A binder for this site has to satisfy two kinds of surface at once. One is a stretch of loops rich in arginine, lysine and glycine, where charges and backbone groups need partners. The other is an exposed strand edge beside a helix bearing valines and a tryptophan. The target is cobalt-precorrin-6x reductase from Mycobacteriaceae, possibly a single domain of it, and the design is a 64-residue minibinder.

Target sequence: MAPGTAIAVGSDREAAETVARNGYSRVFLTTGRSGTRVFEDVDAWFLIRAVTAPDPDTLPARHELLLSRGPYDYEGELALLREHRIDALVTKNSGGAMTEPKLRAAETAGVPVVMVDRPPLPPGVRAVATVEEAVEWVRR

Starting binder sequence: SSALEEFLEEMEEYAPEPDVDELLRKLMRILRRIKPSLDPNVIVTFSEYEDIKKFVKELIKIFN

Folding the sequences together gives this model.
């Protein structure tokens, strides 16, 4: 899946600002139950997918909750985008391989993706990116 | 019953749409409480939910 079909932003707040600025009207929010508050005042309809219900006081005025554990596959994601007439998908870049089906579906459906990038590393830190290295670090 | 075992169970609330960075932040807070001597200038930057899960399982073996 090519990242060039995504609008990259640096935070959940920037994602909400992008949705508002670009005038998306039916937004698929896949950032989990903790990512809803920044969208509370955005004037759009949201399909909100989460495993467990978000805090009700964090939800935008117009929404539908989709409580689901998955699995999510390309065909199911594409059906959701079409059925709900989604015109933007909001997702985190911190989901790894688990984001692939929805990104592929968005590409097929011609739905723009607002992608929240992972936070940058602080200066002066050493990054450990594998389980093996991390275990070695802990054992020292 | 340990904090690491409770964390492993909590991770299921994040699948299949995990926030790996949020999970790593929570895990590091637990780990540094368990082993305060860890070098504070090291950051774990896994990209995949499954790698966090594997790491937590290894930590459980290390700390029982």
């Amino acid at each position: 899946m090519a990242p060039g079909t995504a609008i990259a932003v640096g935070s959940d707040r920037e994602a909400a600002e992008t949705v508002a600025r670009n005038g998306y009207s039916r937004v698929f929010l896949t950032t989990g139950r903790s990512g809803t508050r920044v969208f509370e005042d955005v004037d759009a309809w949201f399909l909100i997918r989460a495993v467990t219900a978000p805090d009700p006081d964090t939800l935008p005025a117009r929404h539908e909750l989709l409580l689901s554990r998955g699995p999510y596959d390309y065909e199911g994601e594409l059906a959701l985008l079409r059925e709900h007439r989604i015109d933007a998908l909001v997702t985190k870049n911190s989901g790894g391989a688990m984001t692939e089906p929805k990104l592929r579906a968005a590409e097929t459906a011609g739905v723009p993706v607002v992608m929240v990038d992972r936070p940058p590393l602080p200066p002066g830190v050493r990054a450990v990116a594998t389980v093996e290295e991390a275990v070695e670090w802990v054992r020292r | 019953s340990s904090a690491l075992e409770e964390f492993l169970e909590e991770m299921e609330e994040y699948a299949p749409e995990p926030d790996v960075d949020e999970l790593l932040r929570k895990l590091m807070r637990i780990l540094r409480r368990i082993k305060p001597s860890l070098d504070p200038n090291v950051i774990v930057t896994f990209s995949e939910y499954e790698d966090i899960k594997k790491f937590v399982k290894e930590l459980i073996k290390i700390f029982n």

At the start, the binder's first loop and the beginning of its second helix face the target's charged loops. Its short strand pairs with the target's Arg126 and Val128, and its second and third helices cover the target helix that runs from Val131 to Arg139. All structures here are computed, and every effect on binding is judged from those models rather than measured. Each variant carries mutations in the binder and is compared with the incumbent, the best design up to that point.

Mutating serine 47 to lysine does essentially nothing to predicted binding, and the starting design remains the incumbent. This loop serine hydrogen-bonds to the target's Arg118, whereas the lysine only grazes Arg118 and Gly96. That hydrogen bond appears dispensable here.

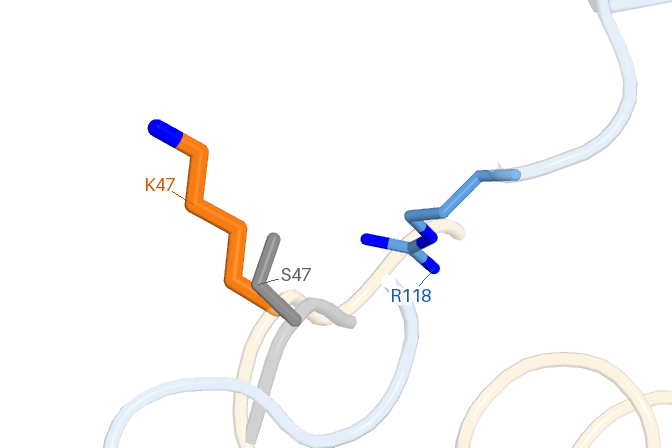
Serine 47 to lysine beside target Arg118, with the old side chain gray, the new one orange and target residues blue, as in all the close-ups. Each close-up shows one of several predicted models, with close polar atoms joined by dashes; the text counts only contacts that most of the models share.

When glutamate 17 to aspartate is introduced, predicted binding improves, and this variant becomes the incumbent. In the first loop, both acids lie against the target's Thr30 and form salt bridges with Arg49 and Lys102, though the aspartate gives up contact with Tyr72. The contacts show no obvious gain, but a shorter side chain may hold the same charge in place with less flexibility to lose.

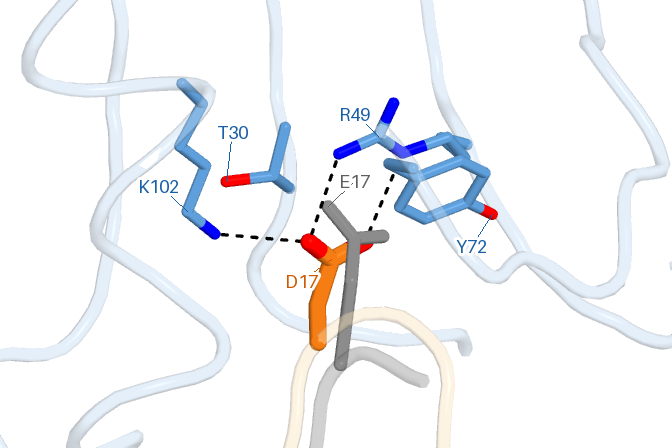
Glutamate 17 to aspartate, with target Thr30, Arg49, Tyr72 and Lys102.

A variant combining aspartate 17 to histidine with aspartate 19 to asparagine is predicted to be a far weaker binder than the incumbent. Neither new residue keeps a stable contact. Gone are the salt bridges from position 17 to the target's Arg49 and Lys102, along with those links that Asp19, at the start of the second helix, makes to Lys92 and Ser94. Removing two negative charges from a basic site is the likely cause, though their shares cannot be separated.

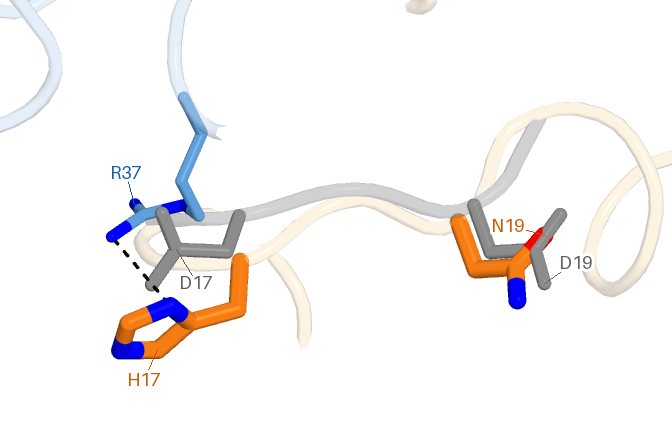
Aspartate 17 to histidine and aspartate 19 to asparagine, with target Arg37 and the old binder overlaid on the new pose.

Changing lysine 35 to phenylalanine and phenylalanine 55 to methionine leaves modelled binding about the same, and neither is kept. Loop residue 35 trades hydrogen bonds to the backbone of target Val138 and Arg140 for nonpolar contact with Val138. In the third helix, Met55 retains the target's Ala134 but lets go of Val135 and Val138. The binder's Leu59 now reaches Val135, so repacking may offset the losses.

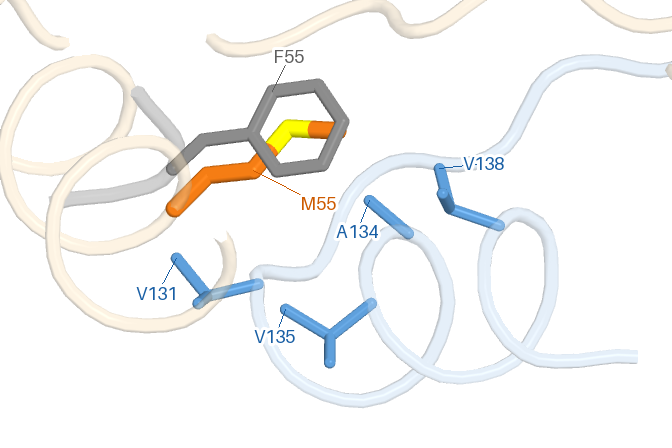
Phenylalanine 55 to methionine, with target Val131, Ala134, Val135 and Val138.

With phenylalanine 46 to tyrosine and glutamate 48 to arginine, predicted binding weakens. Phe46, just past the binder's strand, rests against target Ala129, Thr130, Val131 and Ala134, and its backbone hydrogen-bonds to Arg118. The tyrosine only brushes Arg118 and Ala129. Arg48 loses the glutamate's contact with target Gly96 and its hydrogen bond to the Ala97 backbone. Either the added hydroxyl or the reversed charge could be responsible.

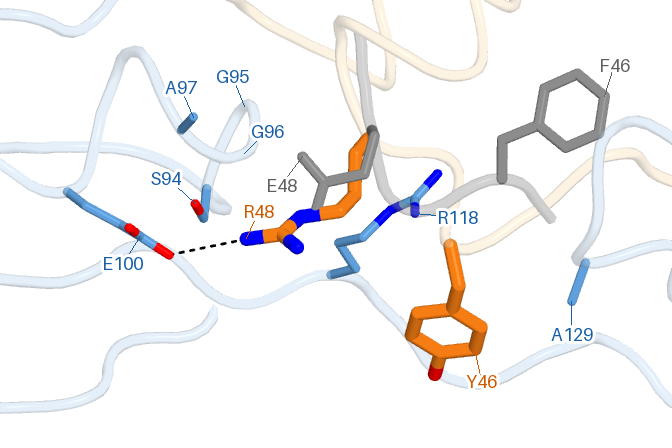
Phenylalanine 46 to tyrosine and glutamate 48 to arginine, with target Ser94 to Ala97, Glu100, Arg118 and Ala129.

The variant with glutamate 13 to arginine and glutamate 48 to aspartate is much the weaker binder in the prediction. Glu13, in the first helix, hydrogen-bonds to target Thr52 in the incumbent, while the arginine finds no lasting partner. Asp48 loses hold of target Gly96 and Ala97. A positive charge near the target's arginines and a shorter reach at position 48 may both contribute.

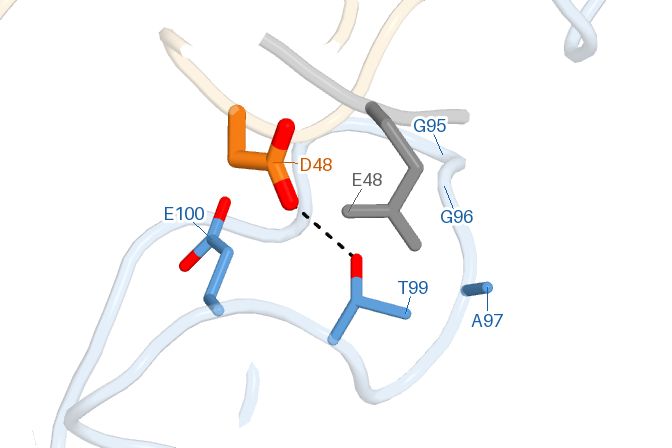
Glutamate 48 to aspartate, with target Gly95, Gly96, Ala97, Thr99 and Glu100.

Mutating proline 18 to leucine together with aspartate 19 to serine reduces predicted binding. The proline's contacts with target Gly95 and Met98 disappear, as do the aspartate's with Lys92 and Ser94, and neither replacement engages the target. The binder's Asp17 also leaves Arg49 and Lys102 for Arg33, which suggests that the loop as a whole is disturbed.

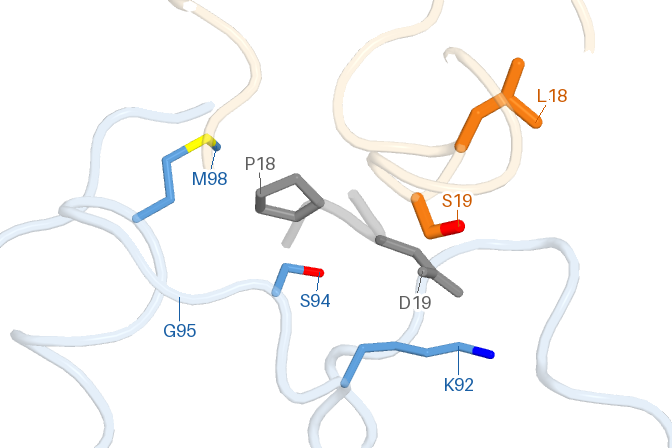
Proline 18 to leucine and aspartate 19 to serine, with target Lys92, Ser94, Gly95 and Met98.

When glutamate 13 to asparagine is introduced alone, modelled binding is weakened. The hydrogen bond to target Thr52 is lost and the binder settles differently, with its Pro16 leaving Arg69 and Tyr72 and its Asp17 exchanging Arg49 for Arg33. Since both replacements tried at position 13 remove an acid, its charge may help position the neighbouring loop.

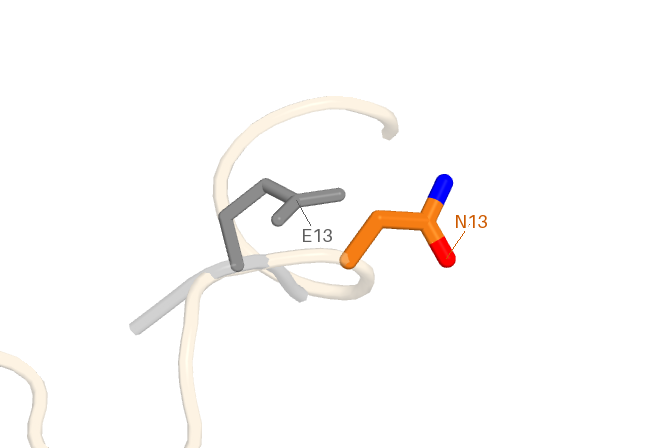
Glutamate 13 to asparagine, with the old binder overlaid on the new pose and no target residue near enough to draw.

The aspartate 19 to glutamate variant is predicted to bind less well than the incumbent. The charge is conserved, but the longer side chain lies against target Gly32, abandoning the salt bridge with Lys92 and the hydrogen bond to Ser94. In this arrangement of the loop, reach evidently matters as well as charge.

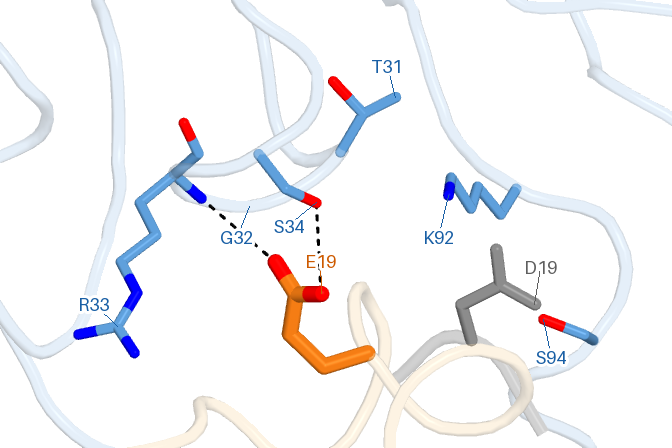
Aspartate 19 to glutamate, with target Thr31 to Ser34, Lys92 and Ser94.

Changing aspartate 17 to phenylalanine lowers predicted binding. The ring moves to target Val51 and Arg69, the binder is repositioned, and its Pro16 and Pro18 lose contacts. New nonpolar contact apparently does not repay the loss of the salt bridges to Arg49 and Lys102.

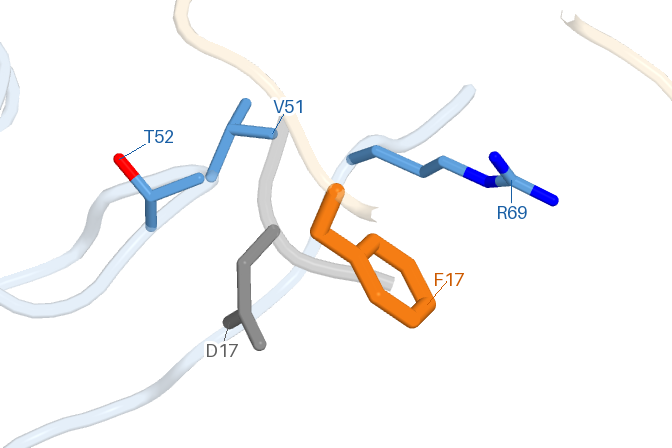
Aspartate 17 to phenylalanine, with target Val51, Thr52 and Arg69 and the old binder overlaid on the new pose.

With aspartate 21 to glycine, predicted binding falls sharply. This second-helix aspartate sits against target Ser94, Arg118 and Pro119 and forms a salt bridge with Arg118. Glycine keeps none of this, and the binder's Asp17 loses Lys102 as well. The size of the effect may reflect both a lost anchor and glycine's tendency to loosen a helix.

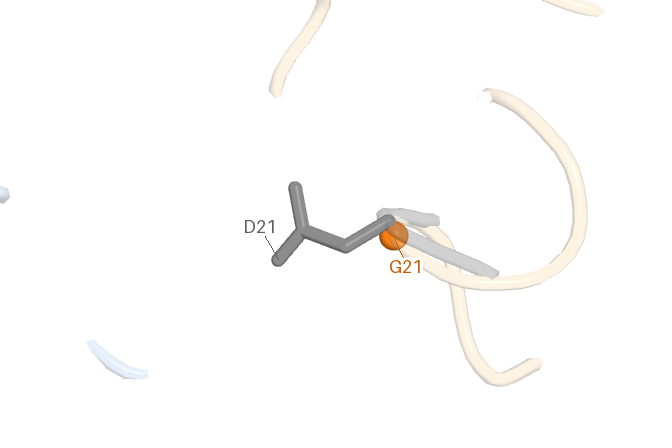
Aspartate 21 to glycine, with the old binder overlaid on the new pose and no target residue close enough to show.

The proline 18 to aspartate variant is the stronger predicted binder and becomes the incumbent. In place of the proline's contacts with target Gly95 and Met98, Asp18 lies against Thr30 and takes over the salt bridges to Arg49 and Lys102 from the binder's Asp17. Upstream, the backbones of binder Glu12 and Tyr14 gain hydrogen bonds to Arg69, and Tyr14 also bonds to Arg33. The benefit probably comes from a rearranged loop that satisfies the same basic pair while engaging more of the target.

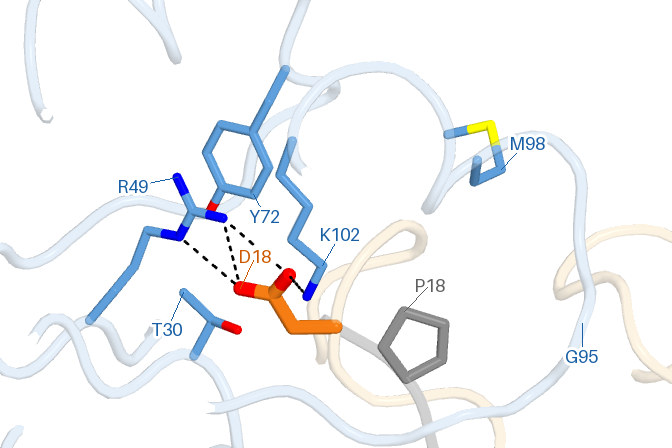
Proline 18 to aspartate, with target Thr30, Arg49, Tyr72, Gly95, Met98 and Lys102.

Mutating leucine 59 to lysine reduces modelled binding. This third-helix position still touches target Val138, but the binder's Leu31 loses Val138 and its Arg32 loses Trp137. A charged group probably fits poorly in this nonpolar cluster and unsettles its neighbours.

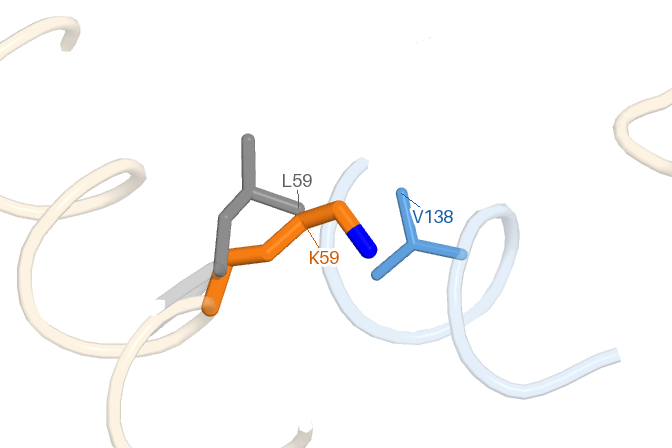
Leucine 59 to lysine, with target Val138.

When alanine 15 to aspartate and isoleucine 43 to glutamine are introduced together, predicted binding improves, and both pass into the incumbent. In the first loop, the alanine touches only target Arg69. The aspartate adds Val51 and Tyr72, hydrogen-bonding to Tyr72 and to the Gly70 backbone. On the strand, Gln43 loses target Val125 but keeps Leu121 and the backbone pairing with Arg126 and Val128. The new bonds make Asp15 the more plausible contributor, but neither mutation is tested alone.

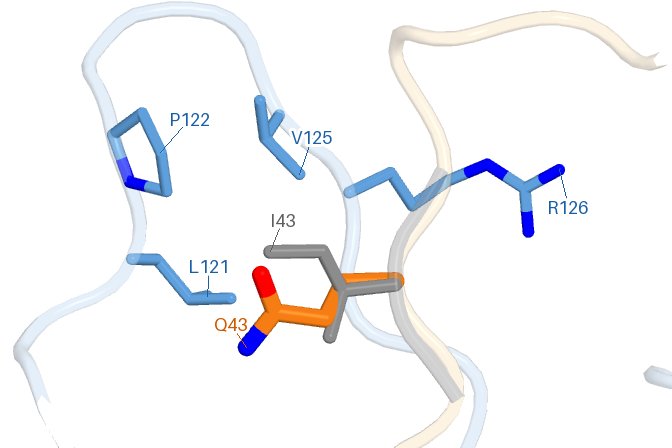
Isoleucine 43 to glutamine, with target Leu121, Pro122, Val125 and Arg126.

The glutamate 48 to tyrosine variant is predicted to be neither stronger nor weaker, so the incumbent stands. By now the glutamate only skims target Gly96 and Ala97, and the tyrosine rests on Gly96. The position seems peripheral in this design, with no particular need for a charge.

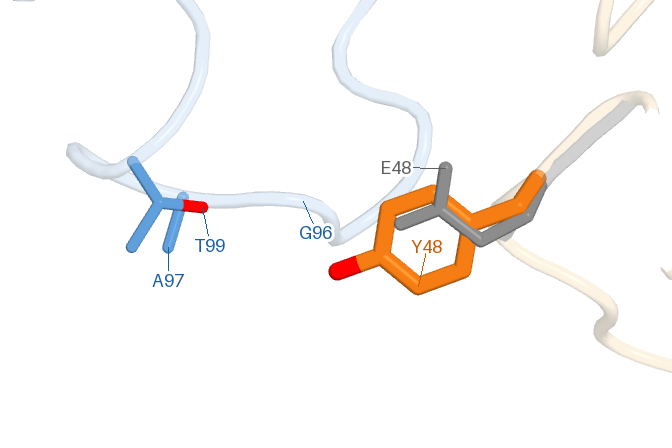
Glutamate 48 to tyrosine, with target Gly96, Ala97 and Thr99.

Pairing phenylalanine 46 to tyrosine with glutamate 48 to glutamine reduces predicted binding. Tyr46 keeps most of the phenylalanine's contacts and adds a hydrogen bond to the target's Thr130 backbone, but loses Ala134. Gln48 makes no persistent contact. Both variants containing Tyr46 fare worse, while position 48 accepts tyrosine, so suspicion falls on the hydroxyl at 46, although no variant isolates it.

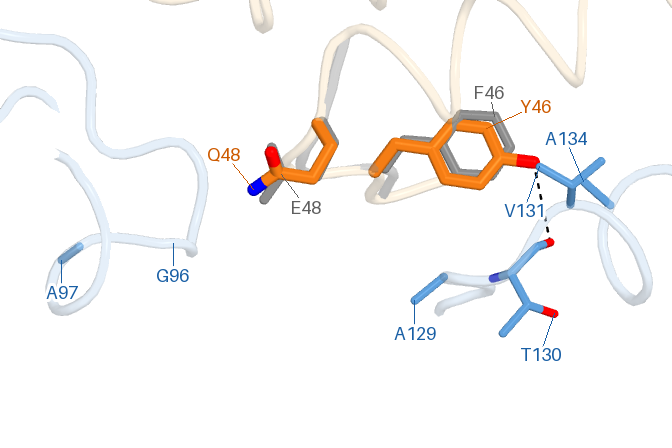
Phenylalanine 46 to tyrosine and glutamate 48 to glutamine, with target Gly96, Ala97, Ala129 to Val131 and Ala134.

With leucine 59 to phenylalanine and isoleucine 62 to threonine, modelled binding is weakened. Phe59 still meets target Val138, but the smaller, more polar Thr62 loses Val138 and scarcely reaches Arg139. The binder's Leu31 also leaves Val138, as it does with lysine at 59. Crowding at one position, lost coverage at the other, or both could explain the result.

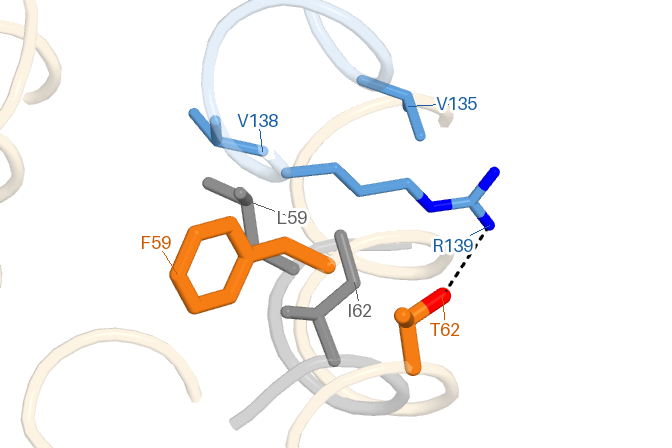
Leucine 59 to phenylalanine and isoleucine 62 to threonine, with target Val135, Val138 and Arg139.

The lysine 54 to methionine variant is level with the incumbent in predicted binding and is not kept. Both side chains lie against target Val131 from the third helix. The contact presumably needs only the aliphatic length they share.

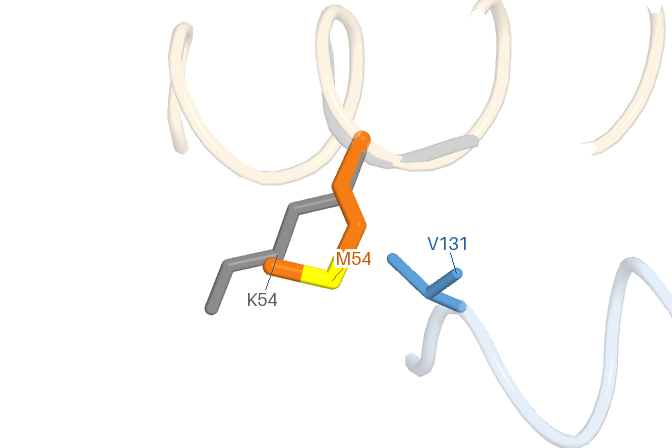
Lysine 54 to methionine, with target Val131.

Mutating leucine 38 to asparagine reduces predicted binding. From the loop before the binder's strand, the leucine covers target Trp137 and Val138. The asparagine holds neither, and the binder's Arg32 also loses Trp137. A small polar amide is probably a poor cover for this hydrophobic surface.

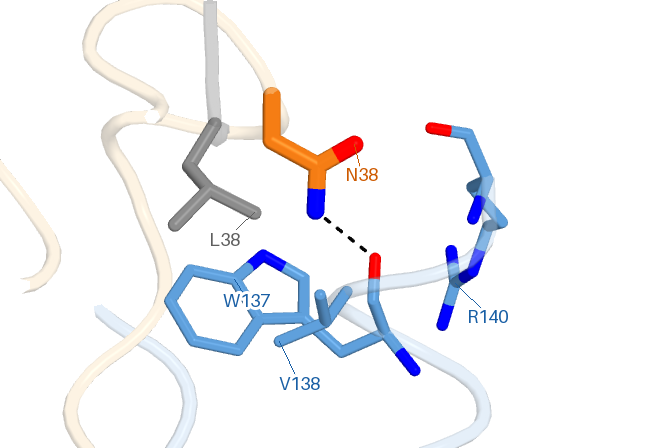
Leucine 38 to asparagine, with target Trp137, Val138 and Arg140.

The best design overall carries alanine 15 to aspartate, glutamate 17 to aspartate, proline 18 to aspartate and isoleucine 43 to glutamine. It is predicted to bind far better than the starting design, with a confidently modelled interface.

Final binder sequence: SSALEEFLEEMEEYDPDDDVDELLRKLMRILRRIKPSLDPNVQVTFSEYEDIKKFVKELIKIFN

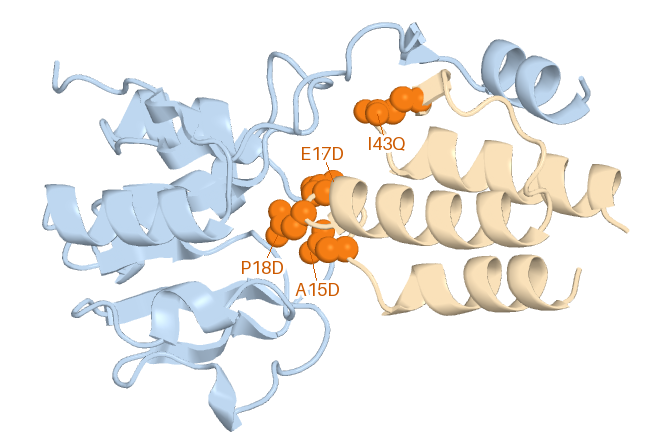
The whole final complex, with the target pale blue, the binder pale orange and side chains that differ from the start as orange spheres.

Against the target's basic loops, the predictions favor short, well-placed acids. Binder Asp18 pairs with Arg49 and Lys102, Asp21 with Arg118, and Asp15 hydrogen-bonds to Gly70 and Tyr72, with Asp17 alongside at Pro71 and Tyr72. Glu13 and Asp19 are also worth keeping, although their replacements are tested only before the loop rearranges and Asp19 has no clear contact in the final model. Removing these acids or lengthening Asp19 is disfavored wherever it is tried.

Along the target's Arg126 and Val128, the models retain backbone pairing with either isoleucine or glutamine at binder position 43. Over the target helix they favor nonpolar side chains: Phe46 against Ala129 to Ala134, Leu38 over Trp137 and Val138, and Leu59 and Ile62 around Val138. Polar or charged replacements at 38 and 59 are best avoided, and paired mutations argue more tentatively against tyrosine at 46, phenylalanine at 59 and threonine at 62. Binder positions 47, 48 and 54 each accept a substitution with little predicted effect and appear to offer the most freedom.